The target was a STAS domain-containing protein.

Target sequence: MTTKLAVRNPGVLELIGNVDRDTVPELWKNIQSVNFDLPEMELALDKVKRFDSAGLVMLIHLLEHAKNRKCHIMLSFVPDELKILFQLYNVESVIEKHI

Starting nanobody sequence: QVQLQESGGGLVQAGGSLRLSCAASGNTDGIDWFGWYRQAPGKERELVASILGDEFTKYADSVKGRFTISRDNAKNTVYLQMNSLKPEDTAVYYCAALQFSLNFGEPYSPKIKDYWGQGTQVTVSS

All structures and effects described here were computed, and none was measured by experiment.

The first mutant changed the binder's D to L at position 29, L to E at position 98 and N to F at position 103. The old residues had grazed target R21, rested on target L88 and Y89, and met target R50, respectively. Looking at these substitutions, the predicted binding verdict was unfavorable, and the starting design remained the current lead. No reliable pose emerged, but a carboxylate may have been unwelcome beside the hydrophobic target pair.

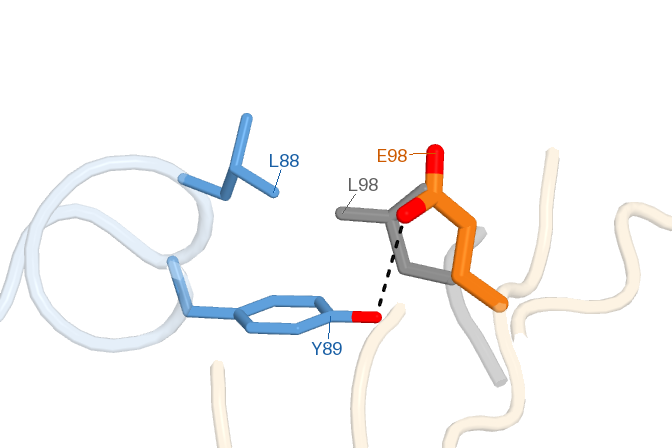
L to E at position 98 is shown by target L88 and Y89, with the old side chain gray, the new one orange and target residues blue. These views use one predicted model apiece and draw its polar contacts as dashes; some don't hold up in repeat predictions, and the text doesn't count them.

Next came W to M at position 33 and K to N at position 58, which had touched target Y89 and N90, respectively. The predicted outcome for engagement of the target was essentially no change, so the lead stayed. Methionine kept the packing but lost tryptophan's hydrogen bond to the target Y89 backbone, while asparagine gained one to the target N90 backbone, perhaps compensating.

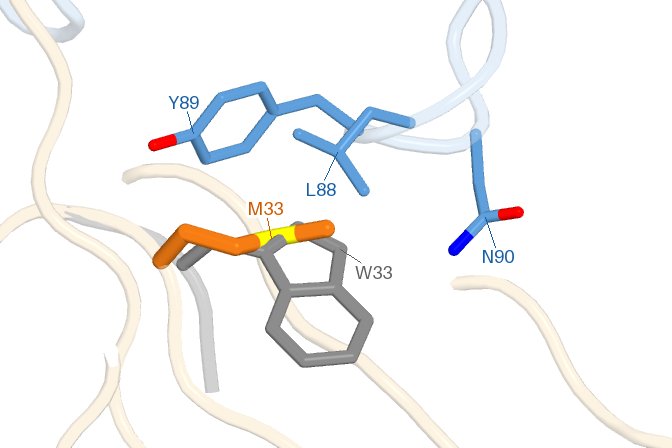
W to M at position 33 is shown by target L88, Y89 and N90.

D to T at position 29 and G to Q at position 53, both peripheral, accompanied F to H at position 100, whose ring had lain against target D52, S53, L85 and Y89. This mutant was predicted to bind less tightly than the current lead. Its pose was uncertain, though histidine may have been too polar there.

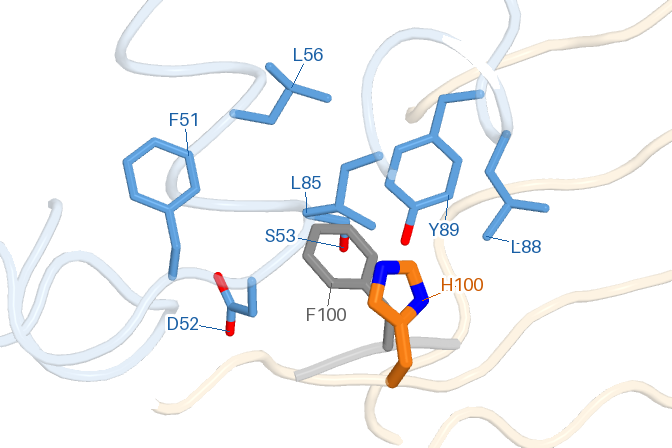
F to H at position 100 is shown by target S53, L85 and Y89.

F to A at position 56 removed a ring from target I60 and H61, and F to V at position 100 removed another from target L85 and Y89. For this pair, the computed binding verdict was strongly unfavorable. No dependable pose was found, but smaller side chains probably sacrificed hydrophobic packing.

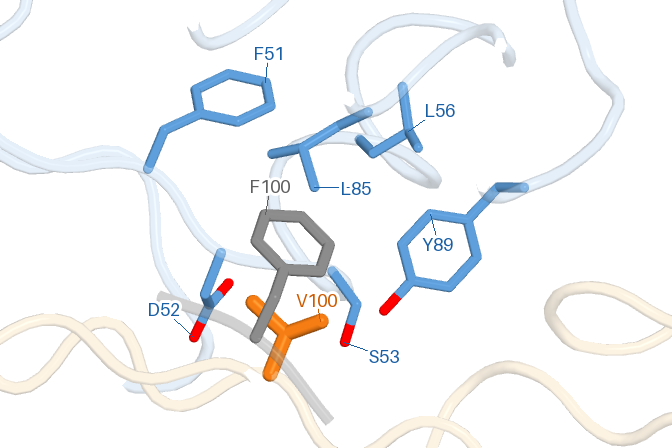
F to V at position 100 is overlaid on the earlier pose by target L85 and Y89.

L to D at position 52, which had contacted target L56, V57 and Y89, was paired with F to Y at position 100. The modelled outcome for engagement was a large loss. The contacts could not be established, although both substitutions plausibly brought polar groups against nonpolar surface.

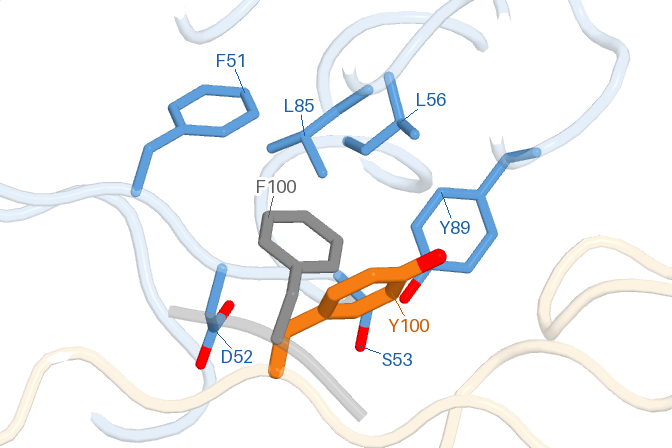
F to Y at position 100 is overlaid on the earlier pose by target L56, L85 and Y89.

D to H at position 32 replaced a hydrogen-bond partner of target S53 and A54, while L to G at position 52 deleted the leucine side chain. This mutant was predicted to bind far less tightly than the current lead. It could not be placed reliably, and lost bonds or lost packing could each have been responsible.

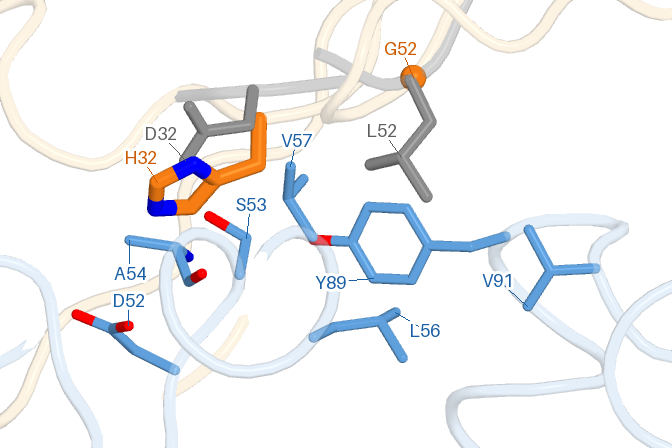
D to H at position 32 and L to G at position 52 are overlaid on the earlier pose by target S53, A54 and V57.

D to S at position 32 came with K to F at position 58, the neighbor of target N90. Here the predicted binding verdict was neutral, and neither was kept. Serine still touched target S53 and phenylalanine target N90, but the hydrogen bonds from binder positions 30 and 32 vanished, suggesting that they were dispensable in this setting.

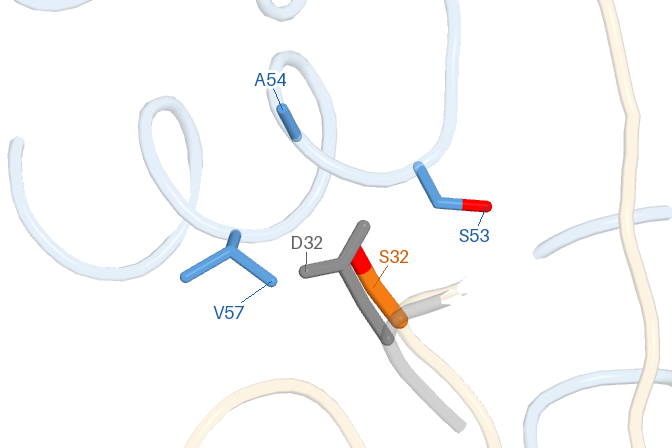
D to S at position 32 is shown by target S53, A54 and V57.

D to S at position 32 returned with L to D at position 98 and S to D at position 101, which had skimmed target F51 and D52. The computed outcome for engagement was a loss. With no trustworthy pose, one can only infer that acids suited the surroundings of target L88 or D52 poorly.

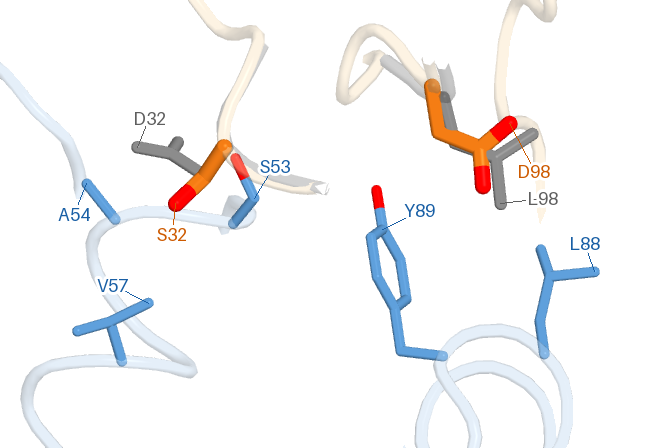
D to S at position 32 and L to D at position 98 are overlaid on the earlier pose by target S53, L88 and Y89.

K to N at position 58 was combined with L to R at position 98, both facing the target stretch from L88 to N90. This mutant was predicted to bind more tightly and became the current lead. Arginine lay against target Y89 and hydrogen-bonded to the target L88 backbone, while binder N58 and S50 bonded to target N90. Carbonyls near a helix end often lack partners, so a long donor may have suited this spot, though neither substitution was tested alone.

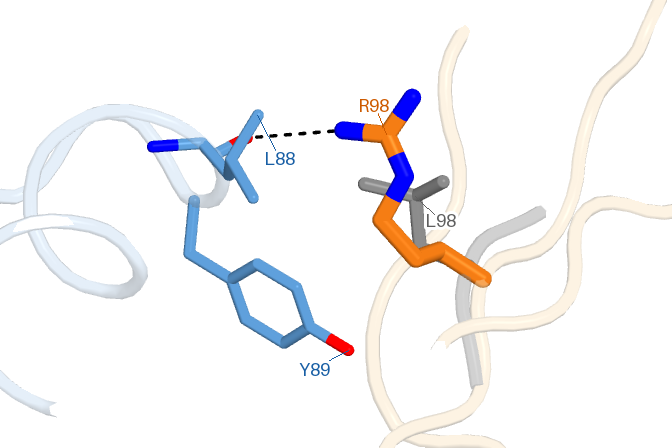
L to R at position 98 is shown by target L88 and Y89.

F to Q at position 104 replaced a ring lying on target V48, K49 and P79, alongside I to M at position 112, which had touched target L85. Looking at both, the predicted binding verdict was strongly unfavorable. Glutamine bonded to the backbone of target L45 and V48 but packed only against target P79, methionine shifted to target L88, and binder F100 left target D52 and S53. The new hydrogen bonds apparently could not repay the lost packing.

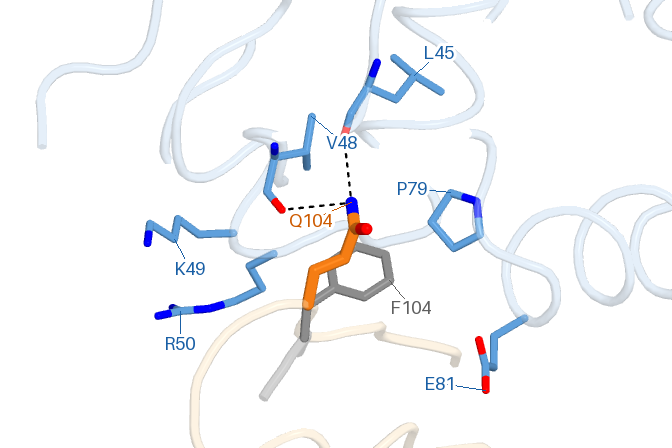
F to Q at position 104 is shown by target L45, V48, K49 and P79.

Another mutant carried D to L at position 32, N to D at position 58 and F to W at position 100, altering partners of target S53, N90 and L85. The modelled outcome for engagement was a large loss. Its pose was unresolved, leaving crowding by tryptophan and missing hydrogen bonds as possible causes.

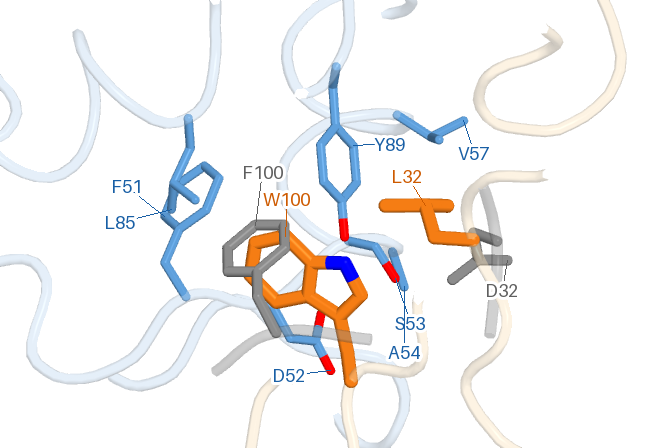
F to W at position 100 and D to L at position 32 are overlaid on the earlier pose by target S53, A54 and Y89.

R to V at position 98, N to E at position 103 and P to N at position 110 changed residues that had engaged target L88 and Y89, R50, and E81, respectively. This mutant was expected to bind less tightly than the current lead. Hydrogen bonds to target L88, R50 and N90 disappeared and binder N110 only grazed target E81, so several losses probably added up.

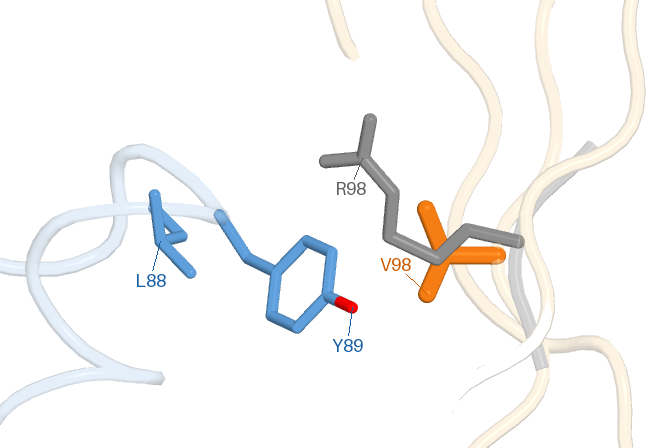
R to V at position 98 is shown by target L88 and Y89.

F to L at position 104, against target V48, K49 and P79, came with Y to V at position 108, which had lacked any stable contact. The computed binding verdict was favorable, making this the current lead. Leucine preserved the packing and the backbone hydrogen bond with target K49, and valine reached target E81. A nonpolar side chain seemed sufficient at position 104, even without a ring.

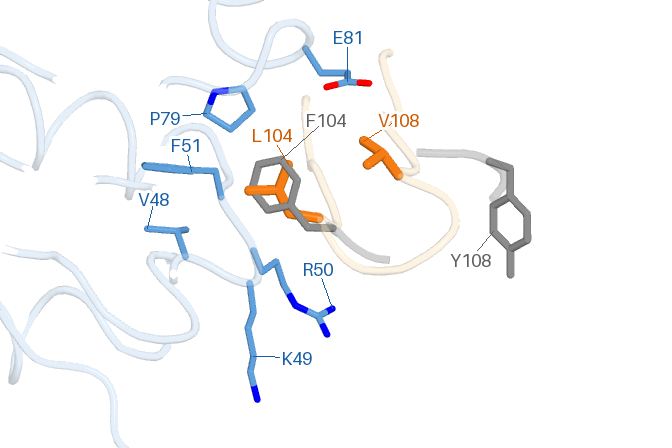
F to L at position 104 and Y to V at position 108 are shown by target V48, K49, P79 and E81.

F to Y at position 56, resting on target I60, H61 and E64, accompanied N to D at position 103 and P to L at position 110, which had brushed target R50 and E81, respectively. The predicted outcome for engagement was an improvement, and all were carried forward. Tyrosine added hydrogen bonds to target H61 and E64, leucine settled on target E81 and L85, and aspartate stayed peripheral. The hydroxyl, the added packing or both likely helped.

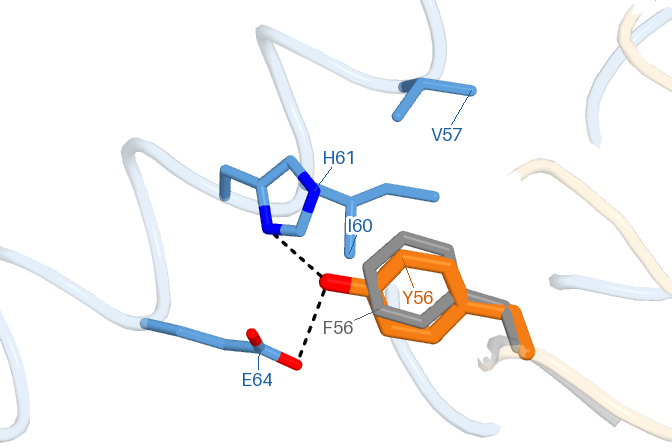
F to Y at position 56 is shown by target I60, H61 and E64.

G to Y at position 30, whose backbone had bonded to target S53, was tried with L to K at position 104. This mutant was predicted to bind less tightly than the current lead. Tyrosine traded that bond for contact with target R21, while lysine bonded to the target L45 backbone but left target V48. Glycine's flexibility or leucine's hydrophobicity may have been missed.

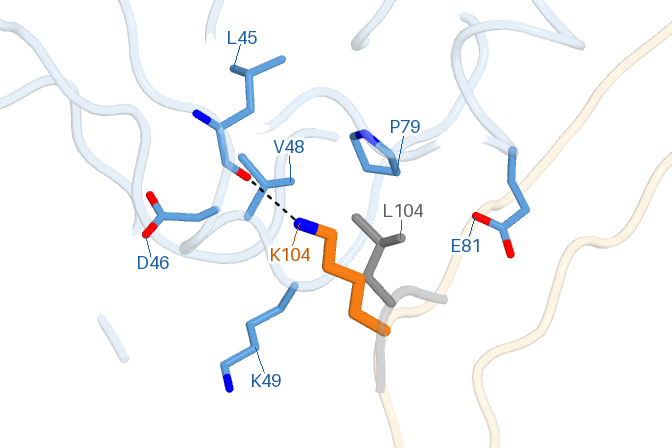
L to K at position 104 is shown by target L45, V48, K49 and P79.

F to Y at position 100, D to E at position 103 and L to Y at position 104 altered the loop running along target V48 to S53. For this combination, the modelled binding verdict was strongly unfavorable. Binder Y100 bonded to the backbone of target D52 and S53, binder E103 formed a salt bridge with target R50, and binder Y104 packed widely, yet binder D32 and S50 lost their hydrogen bonds. Accommodating the hydroxyls may have cost more than the new contacts returned.

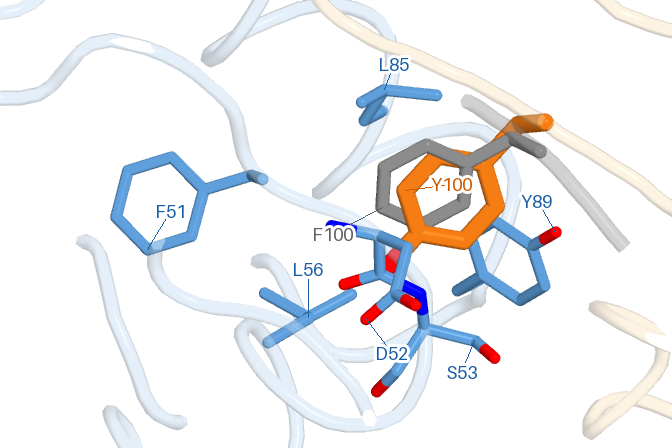
F to Y at position 100 is shown by target D52, S53, L85 and Y89.

S to L at position 50 and R to Y at position 98 replaced hydrogen-bond partners of target N90 and L88. The computed outcome for engagement was a loss. Both bonds went, and binder L52 left target L56 and V57. Despite new contacts around target S53, the bulkier residues may have unsettled the fit.

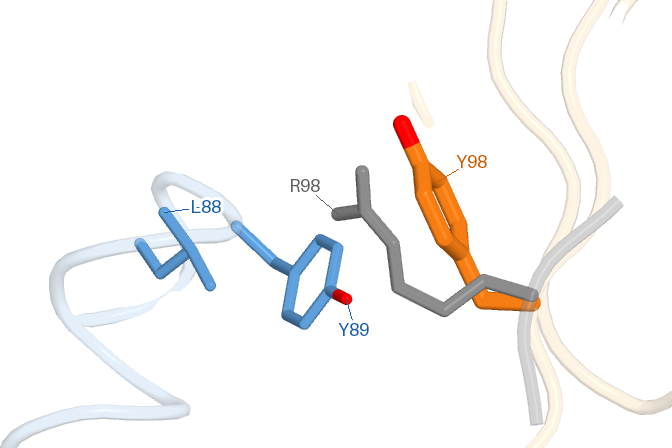
R to Y at position 98 is shown by target L88 and Y89.

G to D at position 53 and Q to E at position 99, which had lightly touched target V57 and Y89, joined N to K at position 58, which had bonded to the target N90 backbone. This mutant was predicted to bind more tightly and became the current lead. Aspartate packed against target V57 and binder L104 reached target F51, while lysine touched target N90 without the bond. Contacts with target A54 and L56 were also lost, so the structure did not clearly explain the gain.

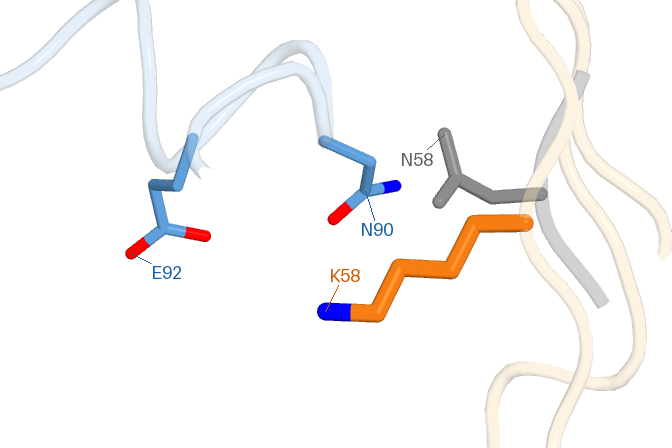
N to K at position 58 is shown by target N90 and E92.

D to S at position 29, F to W at position 100 and S to R at position 101 changed residues that had bonded to target R21, nestled among target F51, L56, L85 and Y89, and skimmed target R50, respectively. The predicted binding verdict was strongly unfavorable. Tryptophan kept its neighbors, but arginine approached the similarly charged target R50, and binder positions 29, 33, 50 and 56 lost hydrogen bonds. Repulsion or excess bulk probably outweighed the bonds gained.

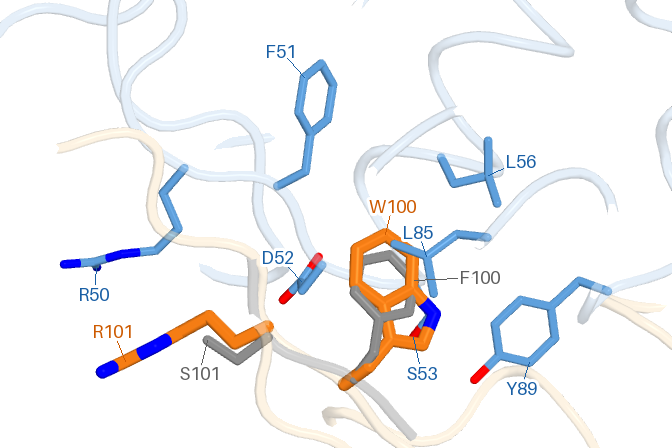
F to W at position 100 and S to R at position 101 are shown by target R50, F51 and Y89.

The best design overall carried G to D at position 53, F to Y at 56, L to R at 98, Q to E at 99, N to D at 103, F to L at 104, Y to V at 108 and P to L at 110, with the original lysine restored at 58. It was predicted to bind far better than the starting nanobody, through a confidently modelled interface.

Final sequence: QVQLQESGGGLVQAGGSLRLSCAASGNTDGIDWFGWYRQAPGKERELVASILDDEYTKYADSVKGRFTISRDNAKNTVYLQMNSLKPEDTAVYYCAAREFSLDLGEPVSLKIKDYWGQGTQVTVSS

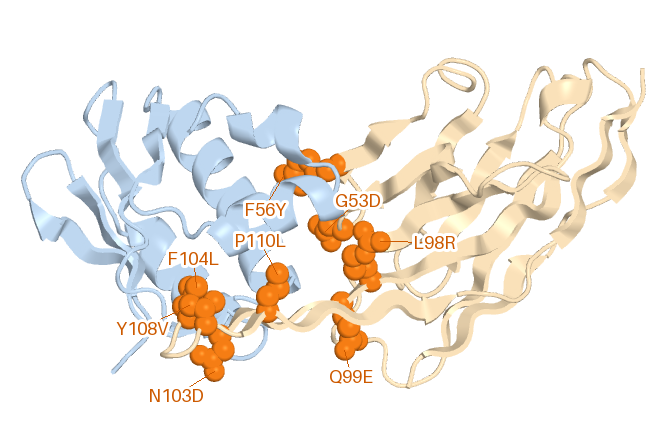
The final complex is shown with the target pale blue, the binder pale orange and side chains differing from the start as orange spheres.

The predictions favored a hydrophobic core of binder F100, L102 and L104 over target V48, F51, P79 and L85, with backbone hydrogen bonds to the target strand at K49 and F51. Around it, they favored binder leucines at positions 52 and 110, valine at 108, tyrosine at 56 facing target H61 and E64, and arginine at 98 with serine at 50 to bond to target L88 and N90. Binder position 58 was permissive.

They disfavored every mutant that replaced binder F100 or L52, put an acid at position 98, or put a polar group at 104. Because substitutions always came in groups, these preferences remain inferences, but added hydrogen bonds generally fared best where the existing packing survived.